Side-chain replacements in a minibinder against an Enorma ABC transporter

Target, an ABC transporter from Enorma (possibly a single domain of it): MKELSIFIDESGDVGSCSDYYLVAFVFHDQSIGITASIARYRQALSDTGLVERTFHFTPVIRGHEQYGQVDLDTRKSYLMRFQIFVEKTPFRYMVLRYRKREFSSEYMLAERIERELTSFIRDRIEFFLGYDRIKIYYDNGQQTVKHAVHQAIHTCLASSAAIYRNAVPKDYYMAQVADYVCGIELAALRYERHADGATDRRFFGDRRSFTKNYLKKIRRRLL

Starting minibinder, 92 residues: MTQAERIEARAREAIRRLEALPKQTPGSRRTKRTLEDLIAELEGASPKALRIAAAMVRFVENALRRGGLSDEEWENVAGMAEVAFLFFREAR

The predicted pose of the binder on its target:
Amino acid sequence: MKELSIFIDESGDVGSCSDYYLVAFVFHDQSIGITASIARYRQALSDTGLVERTFHFTPVIRGHEQYGQVDLDTRKSYLMRFQIFVEKTPFRYMVLRYRKREFSSEYMLAERIERELTSFIRDRIEFFLGYDRIKIYYDNGQQTVKHAVHQAIHTCLASSAAIYRNAVPKDYYMAQVADYVCGIELAALRYERHADGATDRRFFGDRRSFTKNYLKKIRRRLL
Amino acid sequence: MTQAERIEARAREAIRRLEALPKQTPGSRRTKRTLEDLIAELEGASPKALRIAAAMVRFVENALRRGGLSDEEWENVAGMAEVAFLFFREAR
């Protein structure tokens, strides 16, 4: 039995003043283990004297939550260690990107998401037909958007996607990968629109450096 | 042999295996019907449609290889095959 896991994360700026809303979908073939990648990541943290903390992109970059008392250089080291883990971890992904101002209501945004996700799955149905079971891991999100995603998946993948699980990042490394990918893609929008801030530049440099060292690295995994 | 001919041969073998199941269910019968419909429309199908058809047949083959599927599991296989067939026709 071949199983596909889909980890879904929304932009970390939900409910903020951000103009953009993103939904990231990380696809992981469960027959390809990640235990070795996890072990290397944990060893790299230990070798640099870092206590493992659940990776969250925005808290790492801005120094919030469990990273609130972690200095900048140490937070840069956490990002570097996690980036290497992502680069060595097998997955594919896609992201739906929206400018919130183009939508008069959450319902209109959800309707667009449902249509675009349906089209994405249709165009790649042979990829999904390669799996006997599909598990959906979705944690934080707007209930209307969550329903639209579940509806598109149910319509296109029938009951093959019968299992919906609450995926908190502390329990799943692949949920942390989804958070990372979503964060990088949101940063890409900021650089593209010349809305990158001092924090972005402090971690990623100018647009060329960000694109070369971060964005292109993950975009090799686009589905 | 052409790709369409290879797909048809595999689909016909899958149909024989569905017919040979110890227990026939509404789902297994629907799956068989969907494969019959696929065979009828394979001639002249686009390269993309043929890739979908091949994937659809393999999906059914994998279900047969697992064996021992419940009535509900056969409903799932049938539903997925029917969706794949609709996408095949759209790409045809």

The site centred on the target's helical stretch from Arg122 to Leu129, together with Cys156 and Leu157 on another helix and the loop residues Met1 and Asp132. In the starting model, binder helices 3 and 4 laid Ile52, Ala55, Phe59, Met80, Val83, Ala84 and Phe87 against this surface. Binder Lys48, Arg51, Arg66 and Glu90 formed salt bridges with target Asp123, Glu126, Asp132 and Arg122, respectively.

All structures and binding effects described here were model predictions, and experiments might show something different. Each variant was compared with the baseline, meaning the best design up to that point.

Lys48Tyr, on binder helix 3, replaced the lysine that paired with target Asp123. The modelled interaction got weaker. The tyrosine made a hydrogen bond to the backbone of Asp123, and binder Arg51 picked up a packing contact with target Glu126. These probably did not repay the loss of a positive charge beside an acidic patch.

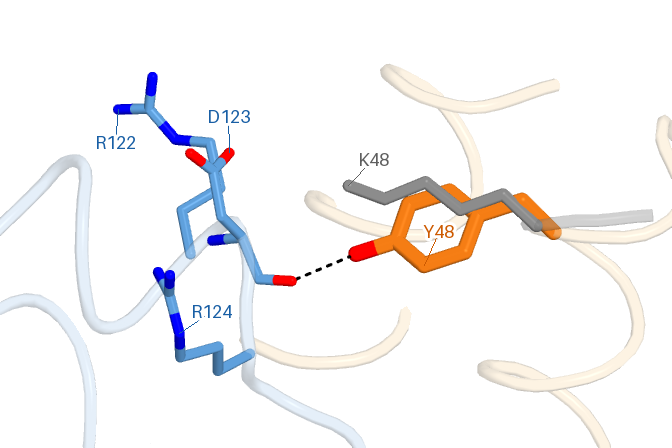
Close-up of Lys48Tyr, with the old side chain in gray, the new one in orange, and target Arg122, Asp123 and Arg124 in blue. Throughout, dashed lines are the polar contacts of just the one model drawn; some don't hold up in repeat predictions, and the text doesn't count them.

Asn62Lys changed a helix 3 residue that only grazed target Asp132. This variant had a much weaker modelled interaction. The lysine formed a hydrogen bond to the backbone of target Gly130 but no salt bridge with the aspartate. An unpaired charge at the interface may have been costly, although the contacts did not account for so large a loss.

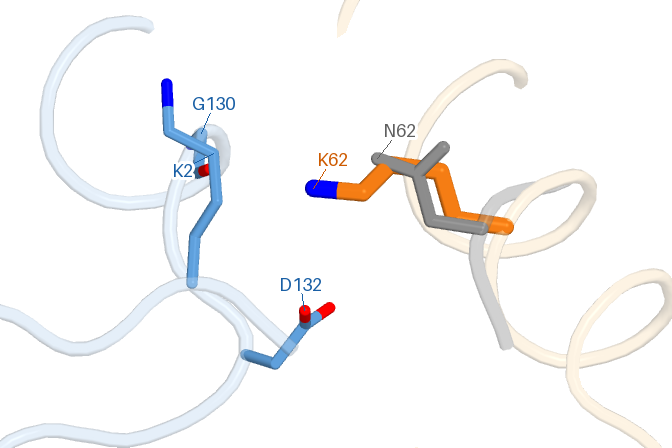
Asn62Lys, shown with target Lys2, Gly130 and Asp132.

Ala55Val enlarged a helix 3 side chain that rested against target Glu126 and Leu129. The modelled interaction weakened sharply. The variant could not be placed reliably on the target, so there were no new contacts to interpret. One plausible explanation was that the helices sat too close here to admit a branched side chain.

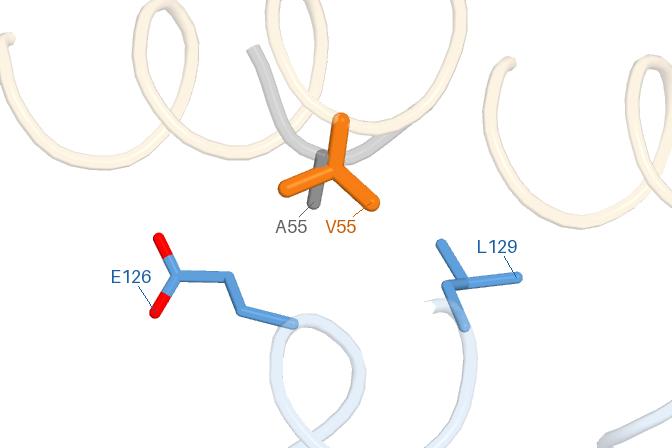
Ala55Val beside target Glu126 and Leu129.

Lys48Arg exchanged the amine that paired with target Asp123 for a guanidinium group. The modelled interaction got stronger. Arg48 made hydrogen bonds to the backbone of target Arg122 and Asp123, and its salt bridge went to Glu126. Its longer reach and broad, hydrogen-donating tip likely let it engage backbone and carboxylate together. This variant became the baseline.

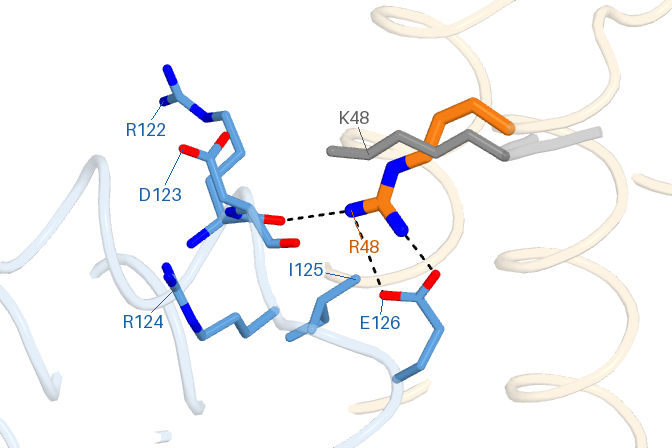
Lys48Arg with the target stretch from Arg122 to Glu126.

Val83Ala, on binder helix 4, shortened the side chain lying against target Cys156. The result was a far weaker modelled interaction. Alanine made only glancing contact with target Thr155 and Cys156, suggesting that the valine's methyl groups had filled a space that was now left open. Val83 was kept.

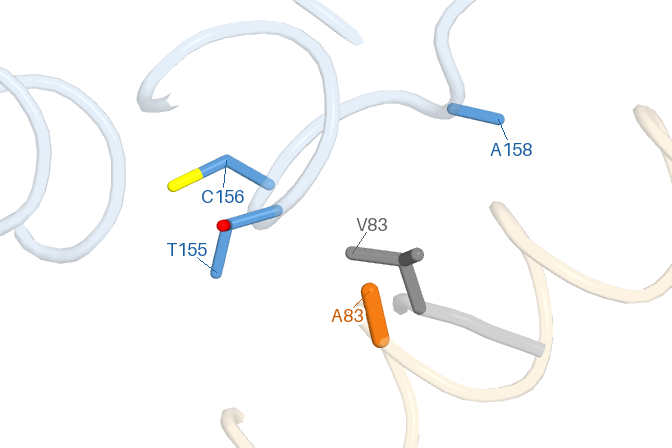
Val83Ala near target Thr155, Cys156 and Ala158.

Met80Arg put a charged residue on helix 4 where methionine, in the baseline, contacted target Leu129 and Leu157. With this replacement the modelled interaction strengthened. Arg80 traded those nonpolar contacts for hydrogen bonds to the backbone of target Phe128 and Tyr131. Backbone carbonyls apparently lay within reach of a long donor, and satisfying them seemed worth more than the methionine's packing. The baseline now carried both Arg48 and Arg80.

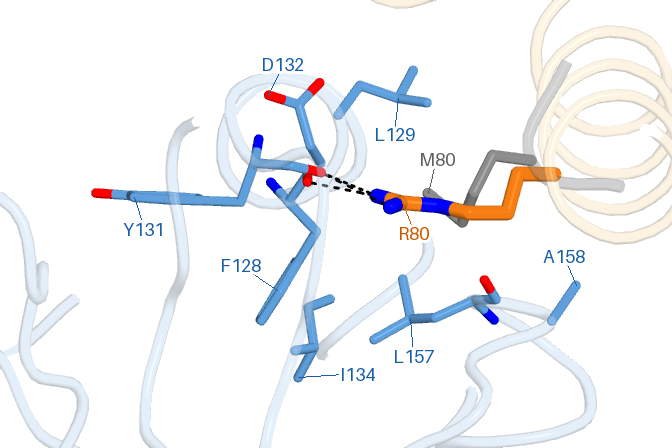
Met80Arg among target residues including Phe128, Leu129, Tyr131 and Leu157.

Val83Tyr introduced an aromatic ring in place of the valine touching target Cys156. The modelled interaction became much weaker, even though the tyrosine lay against both Thr155 and Cys156 of the target. The contacts alone did not explain this. The ring may have been too bulky for the rest of helix 4 to settle, which, alongside the alanine result, pointed to a narrow size preference.

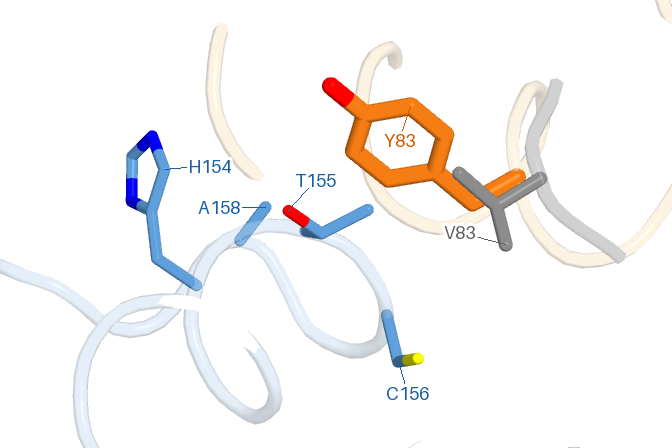
Val83Tyr, shown with target His154, Thr155, Cys156 and Ala158.

Gly68Asn added a side chain in a binder loop, at a position with no persistent contact with the target. The modelled interaction was essentially unchanged. Asparagine found no lasting partner on the target either, which probably explained the lack of effect, and the baseline kept its glycine.

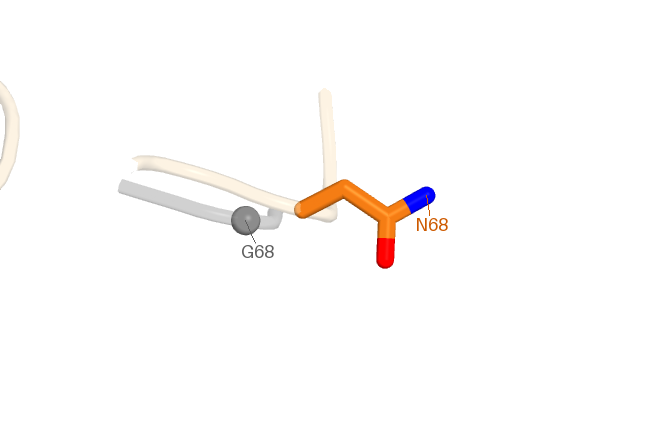
Gly68Asn, with no target residue close enough to be drawn.

Arg80Ile placed a branched, nonpolar residue where arginine had been hydrogen-bonded to the backbone of target Phe128 and Tyr131. A large weakening of the modelled interaction followed. Isoleucine merely brushed target Leu129, Leu157, Ala158 and Ala161, while binder Arg48 gained some packing against target Asp123. The isoleucine side chain could not donate hydrogen bonds and seemed too short to pack as methionine had. Arg80 stayed.

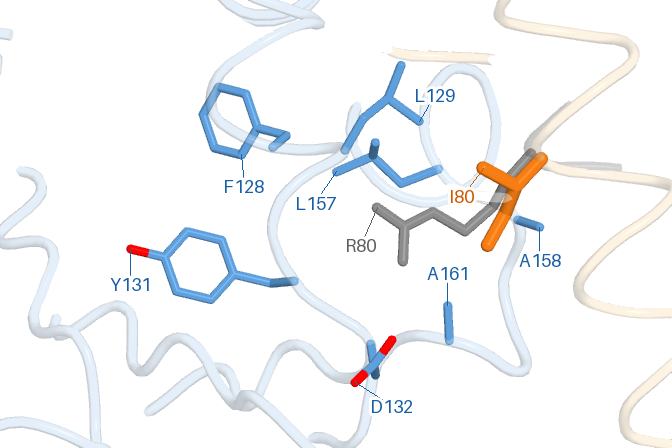
Arg80Ile among target residues including Phe128, Leu129, Tyr131, Leu157, Ala158 and Ala161.

Gly27Ala added a methyl group on binder helix 2, where the glycine had no consistent contact with the target. It left the modelled interaction about where it was. The alanine also stayed out of the interface. Although alanine generally favors helices more than glycine does, any such benefit did not show in predicted binding, and the replacement was not carried forward.

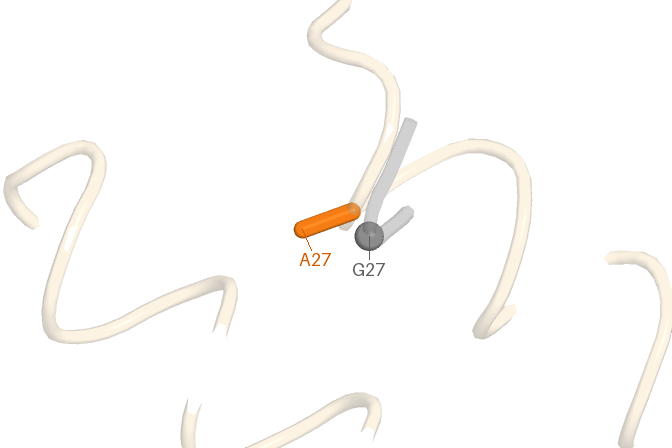
Gly27Ala, with no target residue near enough to appear.

Arg66Val, on helix 3, replaced an arginine that lay against target Met1 and Asp132 and formed a salt bridge with the latter. The modelled interaction came out weaker. Valine still touched Met1 but no longer engaged Asp132, so the missing contact with that acidic residue was the likely cause.

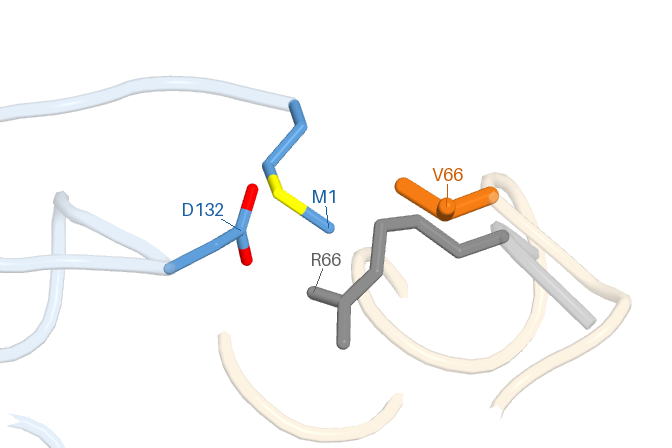
Arg66Val beside target Met1 and Asp132.

Arg66Gln offered a neutral amide in place of the same arginine and its contacts with target Met1 and Asp132. This too weakened the modelled interaction. Glutamine kept the Met1 contact and made a hydrogen bond to Asp132. Together with the valine result, this suggested that neither packing nor a neutral hydrogen bond could stand in for the charge pair. Arg66 was retained.

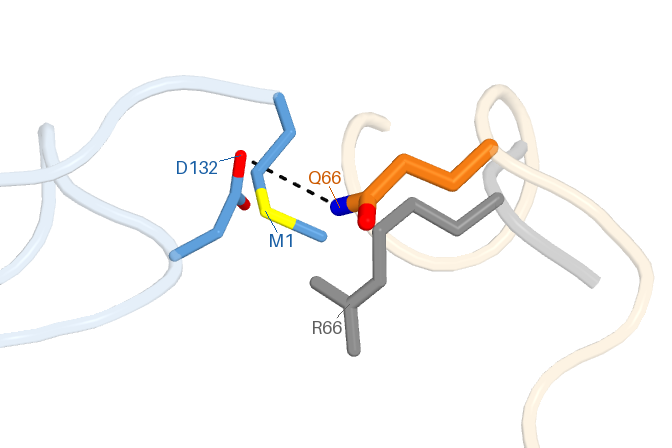
Arg66Gln, shown with target Met1 and Asp132.

Arg51Tyr changed the helix 3 arginine that both leaned on target Glu126 and formed a salt bridge with it. The modelled interaction was weaker than the baseline's. Tyrosine preserved the packing against Glu126 but not the salt bridge, which again implied that positive charge mattered along this acidic part of the site.

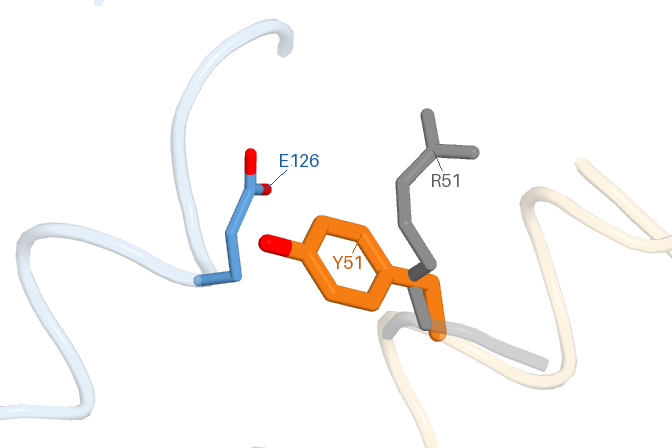
Arg51Tyr next to target Glu126.

Val83Thr swapped a methyl for a hydroxyl in the helix 4 side chain that met target Cys156. The modelled interaction weakened, though without the large drop seen for alanine or tyrosine. Threonine still sat against Cys156. Its valine-like shape probably preserved the fit, while its hydroxyl was less suited to a largely nonpolar contact.

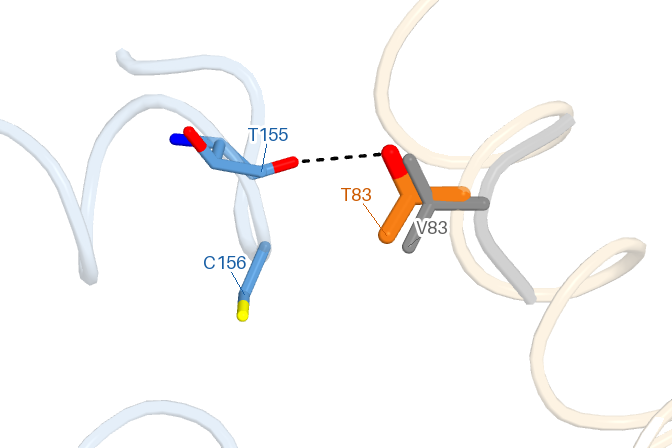
Val83Thr near target Thr155 and Cys156.

Arg48His replaced the arginine that bonded to the backbone of target Arg122 and Asp123 and paired with Glu126. The modelled interaction got weaker. Histidine only skimmed Asp123 and Glu126. Being shorter and mostly uncharged at neutral pH, it presumably lacked both the reach and the charge for this position, in keeping with the earlier loss when tyrosine replaced lysine. Arg48 remained.

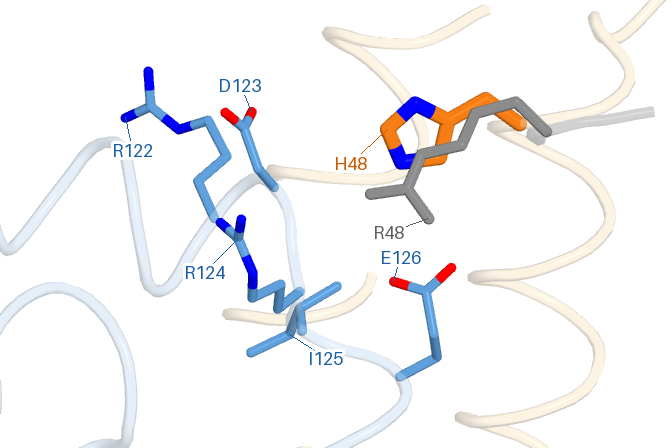
Arg48His with the target stretch from Arg122 to Glu126.

The best design overall was the starting minibinder with Lys48Arg and Met80Arg. Its modelled interaction was much stronger than that of the start, and its interface was predicted with confidence.

Final sequence: MTQAERIEARAREAIRRLEALPKQTPGSRRTKRTLEDLIAELEGASPRALRIAAAMVRFVENALRRGGLSDEEWENVAGRAEVAFLFFREAR

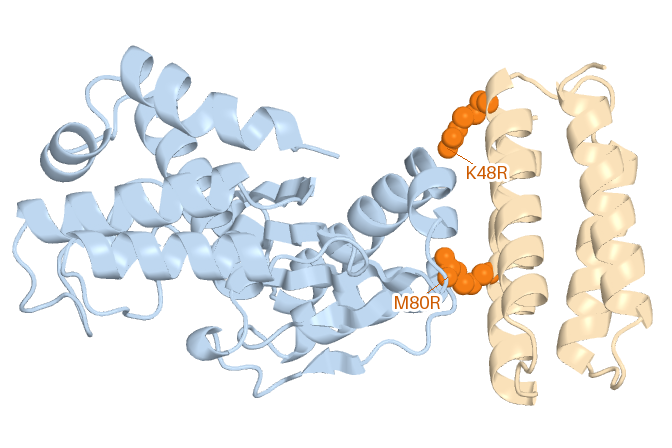
The whole final complex, with the target in pale blue, the binder in pale orange, and the side chains changed by Lys48Arg and Met80Arg as orange spheres.

The predictions favored a binder with a closely fitted nonpolar centre and long, positively charged side chains around it. Arginine was the preferred residue among those tried at binder positions 48, 51, 66 and 80. Arg48 and Arg51 paired with target Glu126, and Arg66 with target Asp132. Both gains came with hydrogen bonds from arginine to the target backbone, at Arg122 and Asp123 for binder Arg48 and at Phe128 and Tyr131 for binder Arg80. A backbone hydrogen bond was not sufficient in itself, since binder Tyr48 and Lys62 also reached the backbone and weakened predicted binding.

In the centre, the predictions favored a small alanine at binder position 55, against target Glu126 and Leu129, and a nonpolar side chain of valine's size at position 83, against target Cys156. Binder Ile52, Phe59, Ala84 and Phe87 completed the packing over target Ile125, Leu129 and Cys156, and binder Glu90 paired with target Arg122, but these positions were never varied. The replacements at binder positions 27 and 68, outside the interface, made little difference. The binder changes to avoid, by these predictions, were neutral residues at 48, 51 or 66, isoleucine at 80, lysine at 62, added bulk at 55, and a smaller, much larger or more polar side chain at 83.